# Reading a nanobody interface, substitution by substitution

The target is an SMI1/KNR4 family protein from Pseudomonadota, possibly a single domain of it. Its site combines loops and strands rich in aromatic residues with a helical stretch bearing many charges.

Target sequence: MEGGRDGQFWCKGARNAAQTPRFHHRKPGMTKPYLYDASILPKDFTLPKSYVELALSQNQPDLSPWELLFLDVPRSSSYYGAMLQRYPDKPLVPFAIANDESGLFNDGYVVLACFDGNDKSGNPTIYYHDYGSDQHVHWSDRYCIPNFDEWLRVEGEESARYKASRAEDDSI

Starting nanobody sequence: EVQLVESGGGLVQAGESLRLSCAASGSTSRILTMGWYRQPPGKQREGVAAIGLYGRTEYAESVKGRFAISKANAKNTVYLQMNSLRPEDTAVYYCKVSTYSASYWGQGTQVTVSS

Here is the predicted structure of the unmutated complex.
Amino acid sequence: MEGGRDGQFWCKGARNAAQTPRFHHRKPGMTKPYLYDASILPKDFTLPKSYVELALSQNQPDLSPWELLFLDVPRSSSYYGAMLQRYPDKPLVPFAIANDESGLFNDGYVVLACFDGNDKSGNPTIYYHDYGSDQHVHWSDRYCIPNFDEWLRVEGEESARYKASRAEDDSI
Amino acid sequence: EVQLVESGGGLVQAGESLRLSCAASGSTSRILTMGWYRQPPGKQREGVAAIGLYGRTEYAESVKGRFAISKANAKNTVYLQMNSLRPEDTAVYYCKVSTYSASYWGQGTQVTVSS
Repeated sequence: MEGGRDGQFWCKGARNAAQTPRFHHRKPGMTKPYLYDASILPKDFTLPKSYVELALSQNQPDLSPWELLFLDVPRSSSYYGAMLQRYPDKPLVPFAIANDESGLFNDGYVVLACFDGNDKSGNPTIYYHDYGSDQHVHWSDRYCIPNFDEWLRVEGEESARYKASRAEDDSI
Repeated sequence: EVQLVESGGGLVQAGESLRLSCAASGSTSRILTMGWYRQPPGKQREGVAAIGLYGRTEYAESVKGRFAISKANAKNTVYLQMNSLRPEDTAVYYCKVSTYSASYWGQGTQVTVSS
């Protein structure tokens, strides 16, 4: 029975994600992205090609409330270590963080978006770690996004709506 | 913990409409997505529609143009407007609500579309 999973709607029936037209030209002197050392990544795990391309791009998208971690070496290393400790049998590789100081997103609790380090396809499923949660259900019941291209599409659309909502509130 | 209360199912004729509702209560401040799944007789459960935190919608191809998902944030309630119903829409419809760490399911409501 193919559909017995209790995963998220868009995880089920994953399809080719639309590519986001982004700048690919790297400016001289820009901070080098941190893409993890291959020796510390899970065995046979490959970062998604589109993530690497985004990390090397001259212009970075505004995905508020999400921030991409490849520009922040200390946080990337620290959160990856924390995920390895928390989930030793399913290493999560963090790539984005939401830490909304306003408290409007997720009650202000930190959330990590992570690649599934057990997914060796080169286009791994995305899971989350929510520091505001006391309970964690089985992985088959966790919220997930099928791959990074889909994450960019979904969260990009949600980010645009988030920013529009914030602009409306700030006008008061 | 999130609790879900579904309503709005029933028996209708092909071509008619129904509106499903699902009210969430409890720890609702961190809900990311709300949506609807259905299980047709003798088949596995399938996604129907979902709505994201800031209003992004997704639909199964078989229901696009006929079904509309919406929500009332102040009520933590998601709706599924089902128009132009067909016999193949007959199923138990389940509300699903997700946070980053957990999913919650409604009890299911029967929708039957007779020809």

Nothing here is measured: all structures and effects on binding come from a model. Numbering is sequential along each chain, not by an antibody scheme. Every substitution is in the nanobody, and each variant is built on and compared with the running best, initially the starting design.

## 1. What happens with S29F in CDR1 and Y100F in CDR3?

Predicted binding is reduced. Originally, S29 hydrogen-bonds to target D107, while Y100 nestles among target W66, F105, N106, V111, Y128 and Y143. Both substitutions remove a hydroxyl, and the nanobody docks differently: both phenylalanines lie against target R161, with F100 also reaching Y162. Either could be behind the shift.

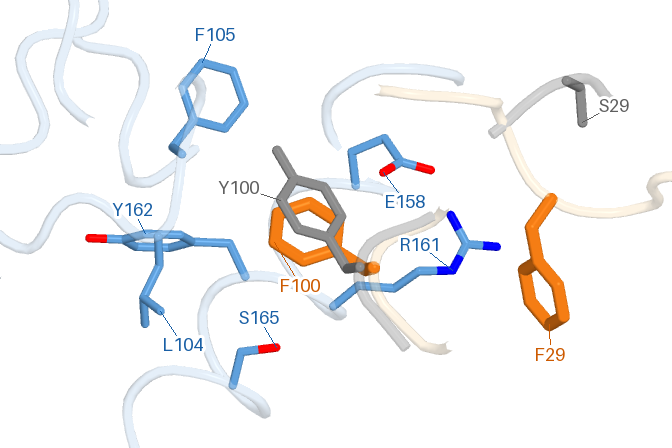
Y100F and S29F near target F105, R161 and Y162, with the old binder laid onto the new pose; in close-ups, old side chains are gray, new ones orange and target residues blue. Here and below, any dashes link polar atoms that lie close in one sampled model; only those that persist from model to model count as bonds in the text.

## 2. How do two lysines, R56K in CDR2 and Y100K, fare?

The variant underperforms badly in silico, with no reliable docking arrangement. R56 had formed a salt bridge with target E157, and lysine keeps that positive charge. At 100, however, it replaces a ring in largely hydrophobic surroundings, plausibly the costlier change.

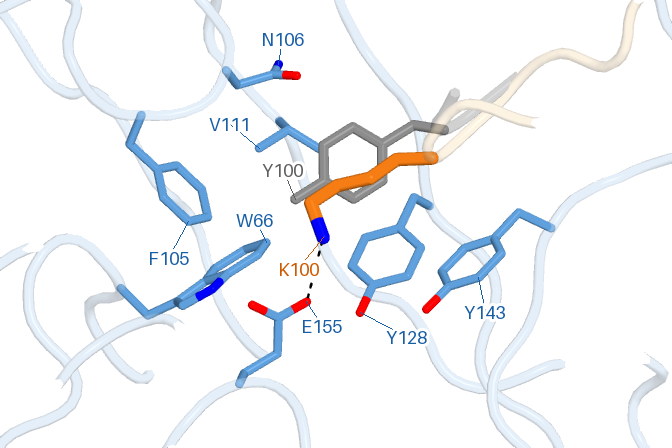
Y100K with target W66, F105, V111 and Y128.

## 3. What about T33M in CDR1 with Y100H?

Predicted binding is essentially unchanged. T33 touched target W10 and Y143, whereas methionine keeps only W10. Histidine at 100 holds on to target F105, V111 and Y128, suggesting that a smaller ring can do part of tyrosine's job. Framework R45 also loses its salt bridge to target D6.

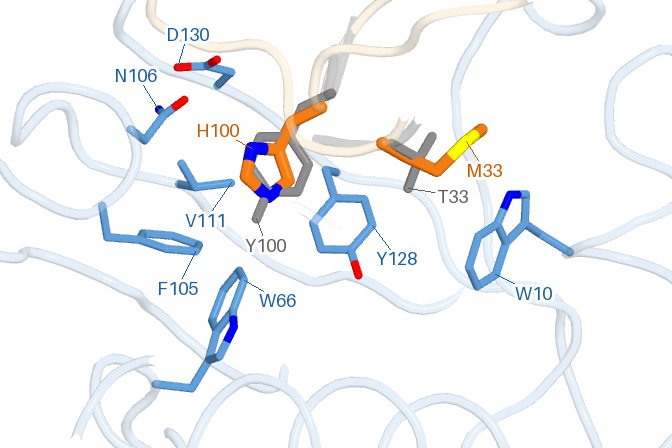
Y100H and T33M with target W10, F105, V111 and Y128.

## 4. What follows from Y54F in CDR2 and S103D in CDR3?

The pair leaves predicted binding about level. F54 retains tyrosine's contacts with target F105, E158, R161 and Y162 and adds L104, so the hydroxyl looks dispensable. D103 gives up serine's hydrogen bond to the backbone of target D141 and only grazes Q8. A gain and a loss may be cancelling.

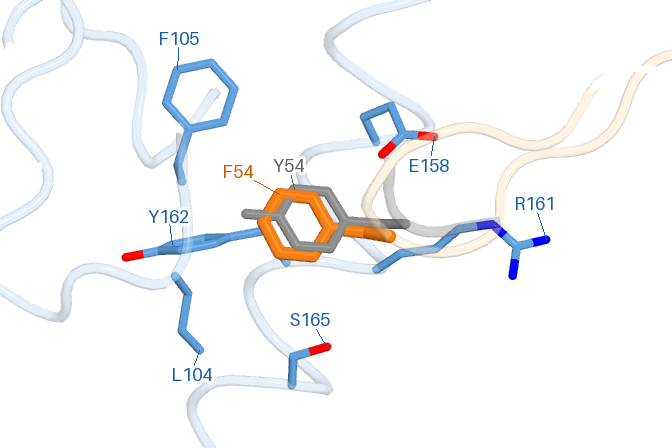
Y54F with target L104, F105, E158, R161 and Y162.

## 5. How does the interface take S29N, Y54M and Y100N?

Predicted binding is sharply reduced, and the model cannot place the nanobody with confidence. The rings at 54 and 100, both of which leaned on target F105, disappear together. Losing their broad surfaces is a likely cause, though altering the hydrogen-bonding residue at 29 may contribute.

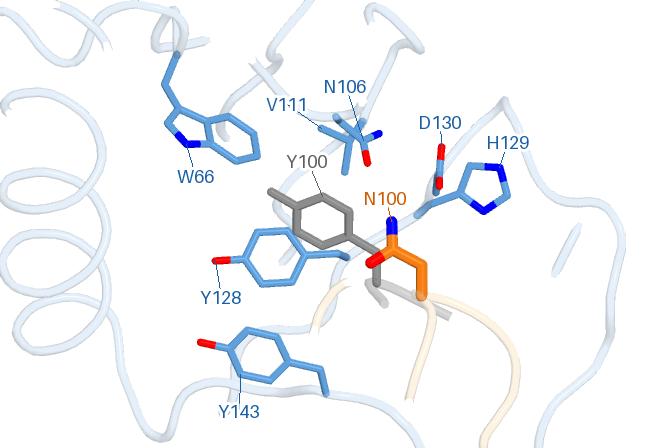
Y100N with target W66, V111, Y128 and Y143.

## 6. What does T33M do alongside A102K in CDR3?

This variant outperforms in silico and becomes the running best. Alanine merely brushed target V137 and D141, while lysine's longer chain rests on V137. M33 has only faint contact with target W10 and Y143, where threonine packed. The nanobody also loses the R45 salt bridge and hydrogen bonds from S101 and S103, so the contacts do not readily explain the gain.

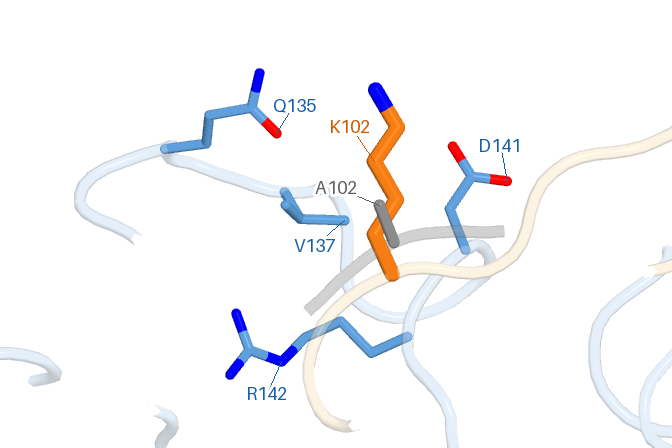
A102K with target Q135, V137, D141 and R142.

## 7. What comes of two larger rings, G52Y in CDR2 and Y100W?

Predicted binding is greatly reduced. W100 keeps tyrosine's current partners and adds target N106 and D130. Where glycine lay lightly against target E158, Y52 instead packs on Y143, and neighboring L53 loses its backbone hydrogen bond to E158. The added bulk may unsettle CDR2's hold on the helix.

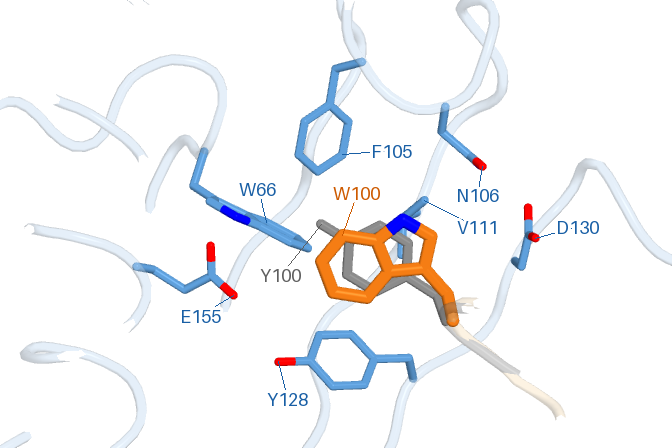
Y100W with target W66, F105, N106, Y128 and D130.

## 8. And if G52Y and Y100W come with R56H?

Predicted binding is improved, and all three substitutions enter the running best. W100 makes the same contacts as in variant 7, but Y52 now lies on target V154 and E158, and G55 gains a backbone hydrogen bond to E158. H56 packs against target E157, E158 and R161, giving up arginine's salt bridge to E157 but also its like-charge encounter with R153.

Only R56H separates this variant from variant 7, so it makes the difference in this setting. The compact, mostly neutral histidine may let the enlarged loop settle on the helix.

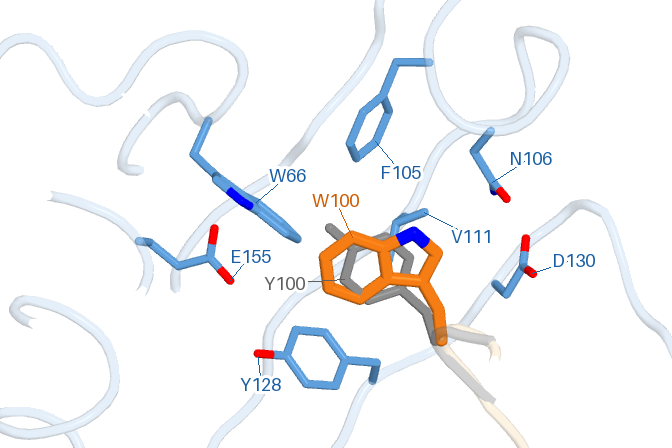
Y100W among target W66, F105, V111, Y128 and D130.

## 9. What is the effect of L53R, Y54T and T99S?

The variant falls far behind in silico. R53 trades leucine's packing on target F105 for salt bridges to E155 and E158. T54 leaves target R161 and Y162 for V154 and E157, and Y52 loses its grip on the helix. In CDR3, residue 99 skims target Y143 either way. New charge pairs apparently cannot replace the lost packing.

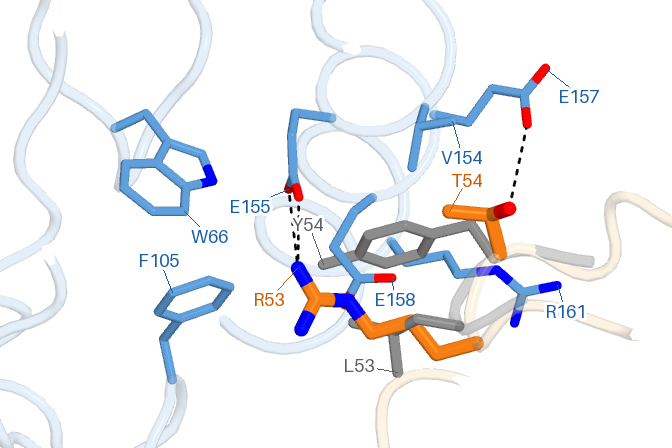
Y54T and L53R near target E155, E157 and E158, with the old binder laid onto the new pose.

## 10. Where do L32I in CDR1, Y54F and H56R lead?

They lead to reduced predicted binding. I32 touches target Y143 as leucine did, and F54 keeps tyrosine's partners while adding F105, which L53 releases. R56 regains the salt bridge to target E157 but again sits near positively charged R153. Variants 7 and 8 make arginine the main suspect, although it is not tested alone here.

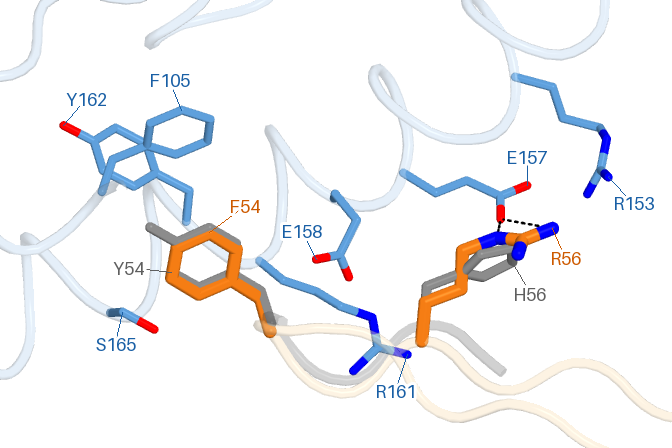
H56R and Y54F with target R153, E157, E158 and Y162.

## 11. How do L53V, Y54K and W100Y play out?

Predicted binding drops steeply. Y100 keeps tryptophan's partners and adds a hydrogen bond to target E155, so the trouble probably lies in CDR2. The shorter V53 has no lasting contact, K54 loses target Y162, and the backbone hydrogen bonds from residues 53 through 56 to target E158 all vanish.

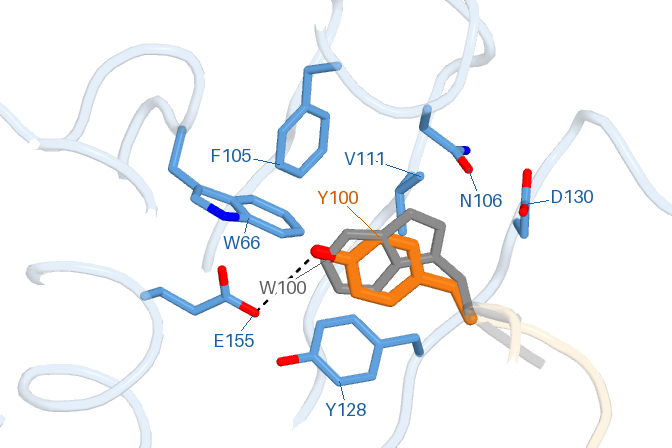
W100Y with target W66, F105, Y128 and E155.

## 12. What about Y54T paired with K102R?

This pair underperforms by a wide margin in silico and yields no dependable complex. Arginine preserves the charge and long chain of the lysine that lay on target V137. Threonine removes the ring that covered target E158, R161 and Y162. That seems the likelier cause, since every variant lacking a ring at 54 has fared poorly.

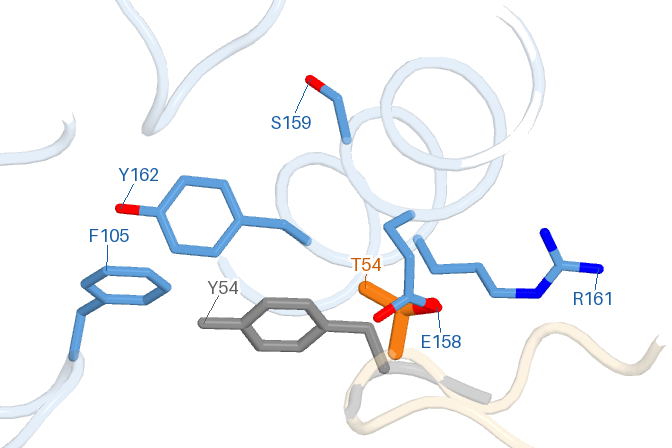
Y54T near target E158, R161 and Y162, with the variant laid onto the earlier design's pose.

## 13. What do L32M and Y54F do together?

Predicted binding is improved, making this the running best. M32 rests on target Y143 as leucine did, perhaps fitting more easily with its flexible chain. F54 preserves the helix contacts and the backbone hydrogen bond to target E158, and adds hydrophobic L104. The credit cannot be divided between the two.

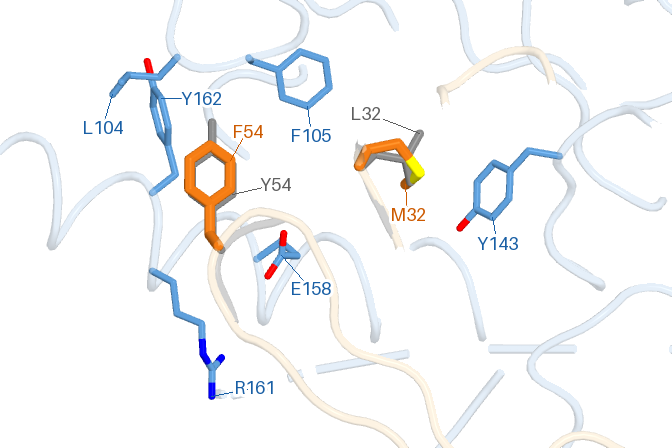
Y54F and L32M with target L104, Y143, E158 and Y162.

## 14. What happens with Y59H in CDR2 and S103A?

Predicted binding hardly moves, and neither substitution is kept. Y59 only grazed target F9, and histidine makes no persistent contact. Residue 103 now hydrogen-bonds to target D141 backbone to backbone, which alanine does as readily as serine.

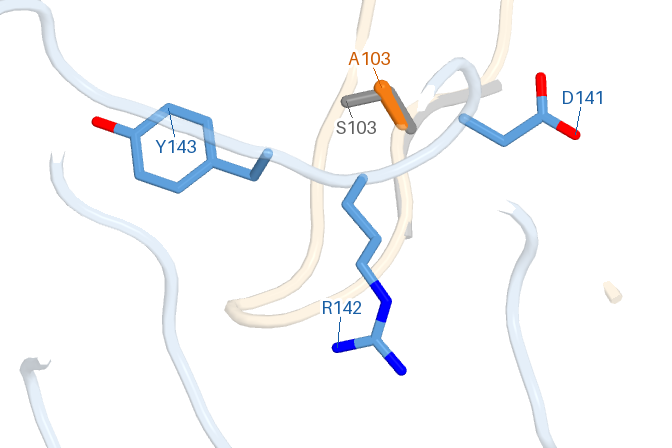
S103A with target D141, R142 and Y143.

## 15. How does H56R fare with S101A in CDR3?

Predicted binding is much reduced. Arginine again pairs with target E157 and approaches R153, but loses histidine's packing on E158 and R161. G55 also loses its hydrogen bond to target E158. A101, like serine, makes only glancing contacts. The pattern points toward residue 56, without clearing S101A.

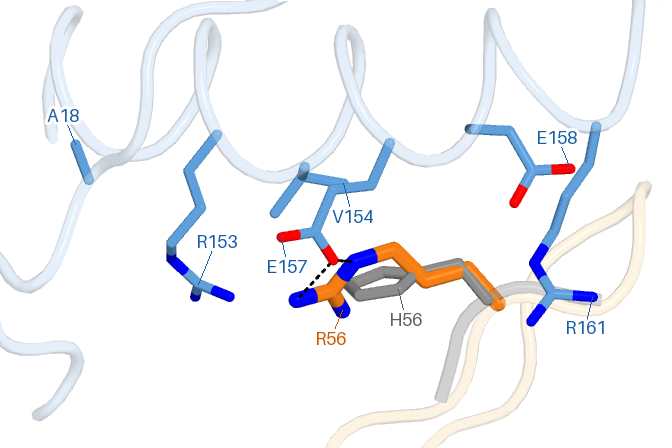
H56R with target R153, V154, E157, E158 and R161.

## What does this target want from a binder?

The best design overall is variant 13, carrying L32M, T33M, G52Y, Y54F, R56H, Y100W and A102K. It far outperforms the start in silico, with a confidently modelled interface.

Final sequence: EVQLVESGGGLVQAGESLRLSCAASGSTSRIMMMGWYRQPPGKQREGVAAIYLFGHTEYAESVKGRFAISKANAKNTVYLQMNSLRPEDTAVYYCKVSTWSKSYWGQGTQVTVSS

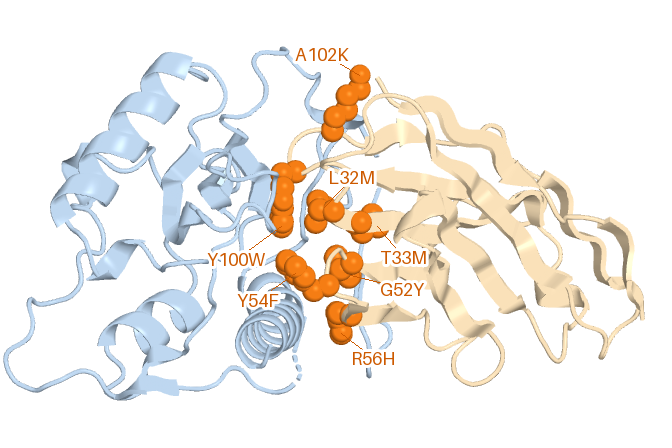
The final complex, with the target pale blue, the binder pale orange and side chains that differ from the start as orange spheres.

The predictions favor two aromatic anchors. One is a ring at binder position 100, tryptophan in the best design, among target W66, F105, V111, Y128 and Y143. The other is phenylalanine or tyrosine at 54, against target E158, R161 and Y162. Beside it, they favor Y52 together with H56, and leucine at 53, in a loop whose backbone hydrogen-bonds to target E158.

Around these anchors, the favored design places hydrophobic M32 on target Y143 and long-chained K102 on target V137. It also keeps polar links from S29 to target D107, R30 to target D130 and E58 to target R153, none tested alone. Positions 59 and 103 appear tolerant.

The predictions argue against nonaromatic residues at 54 or 100, arginine at 56 once Y52 and W100 are present, and trading CDR2's packing and backbone hydrogen bonds for salt bridges to the helix.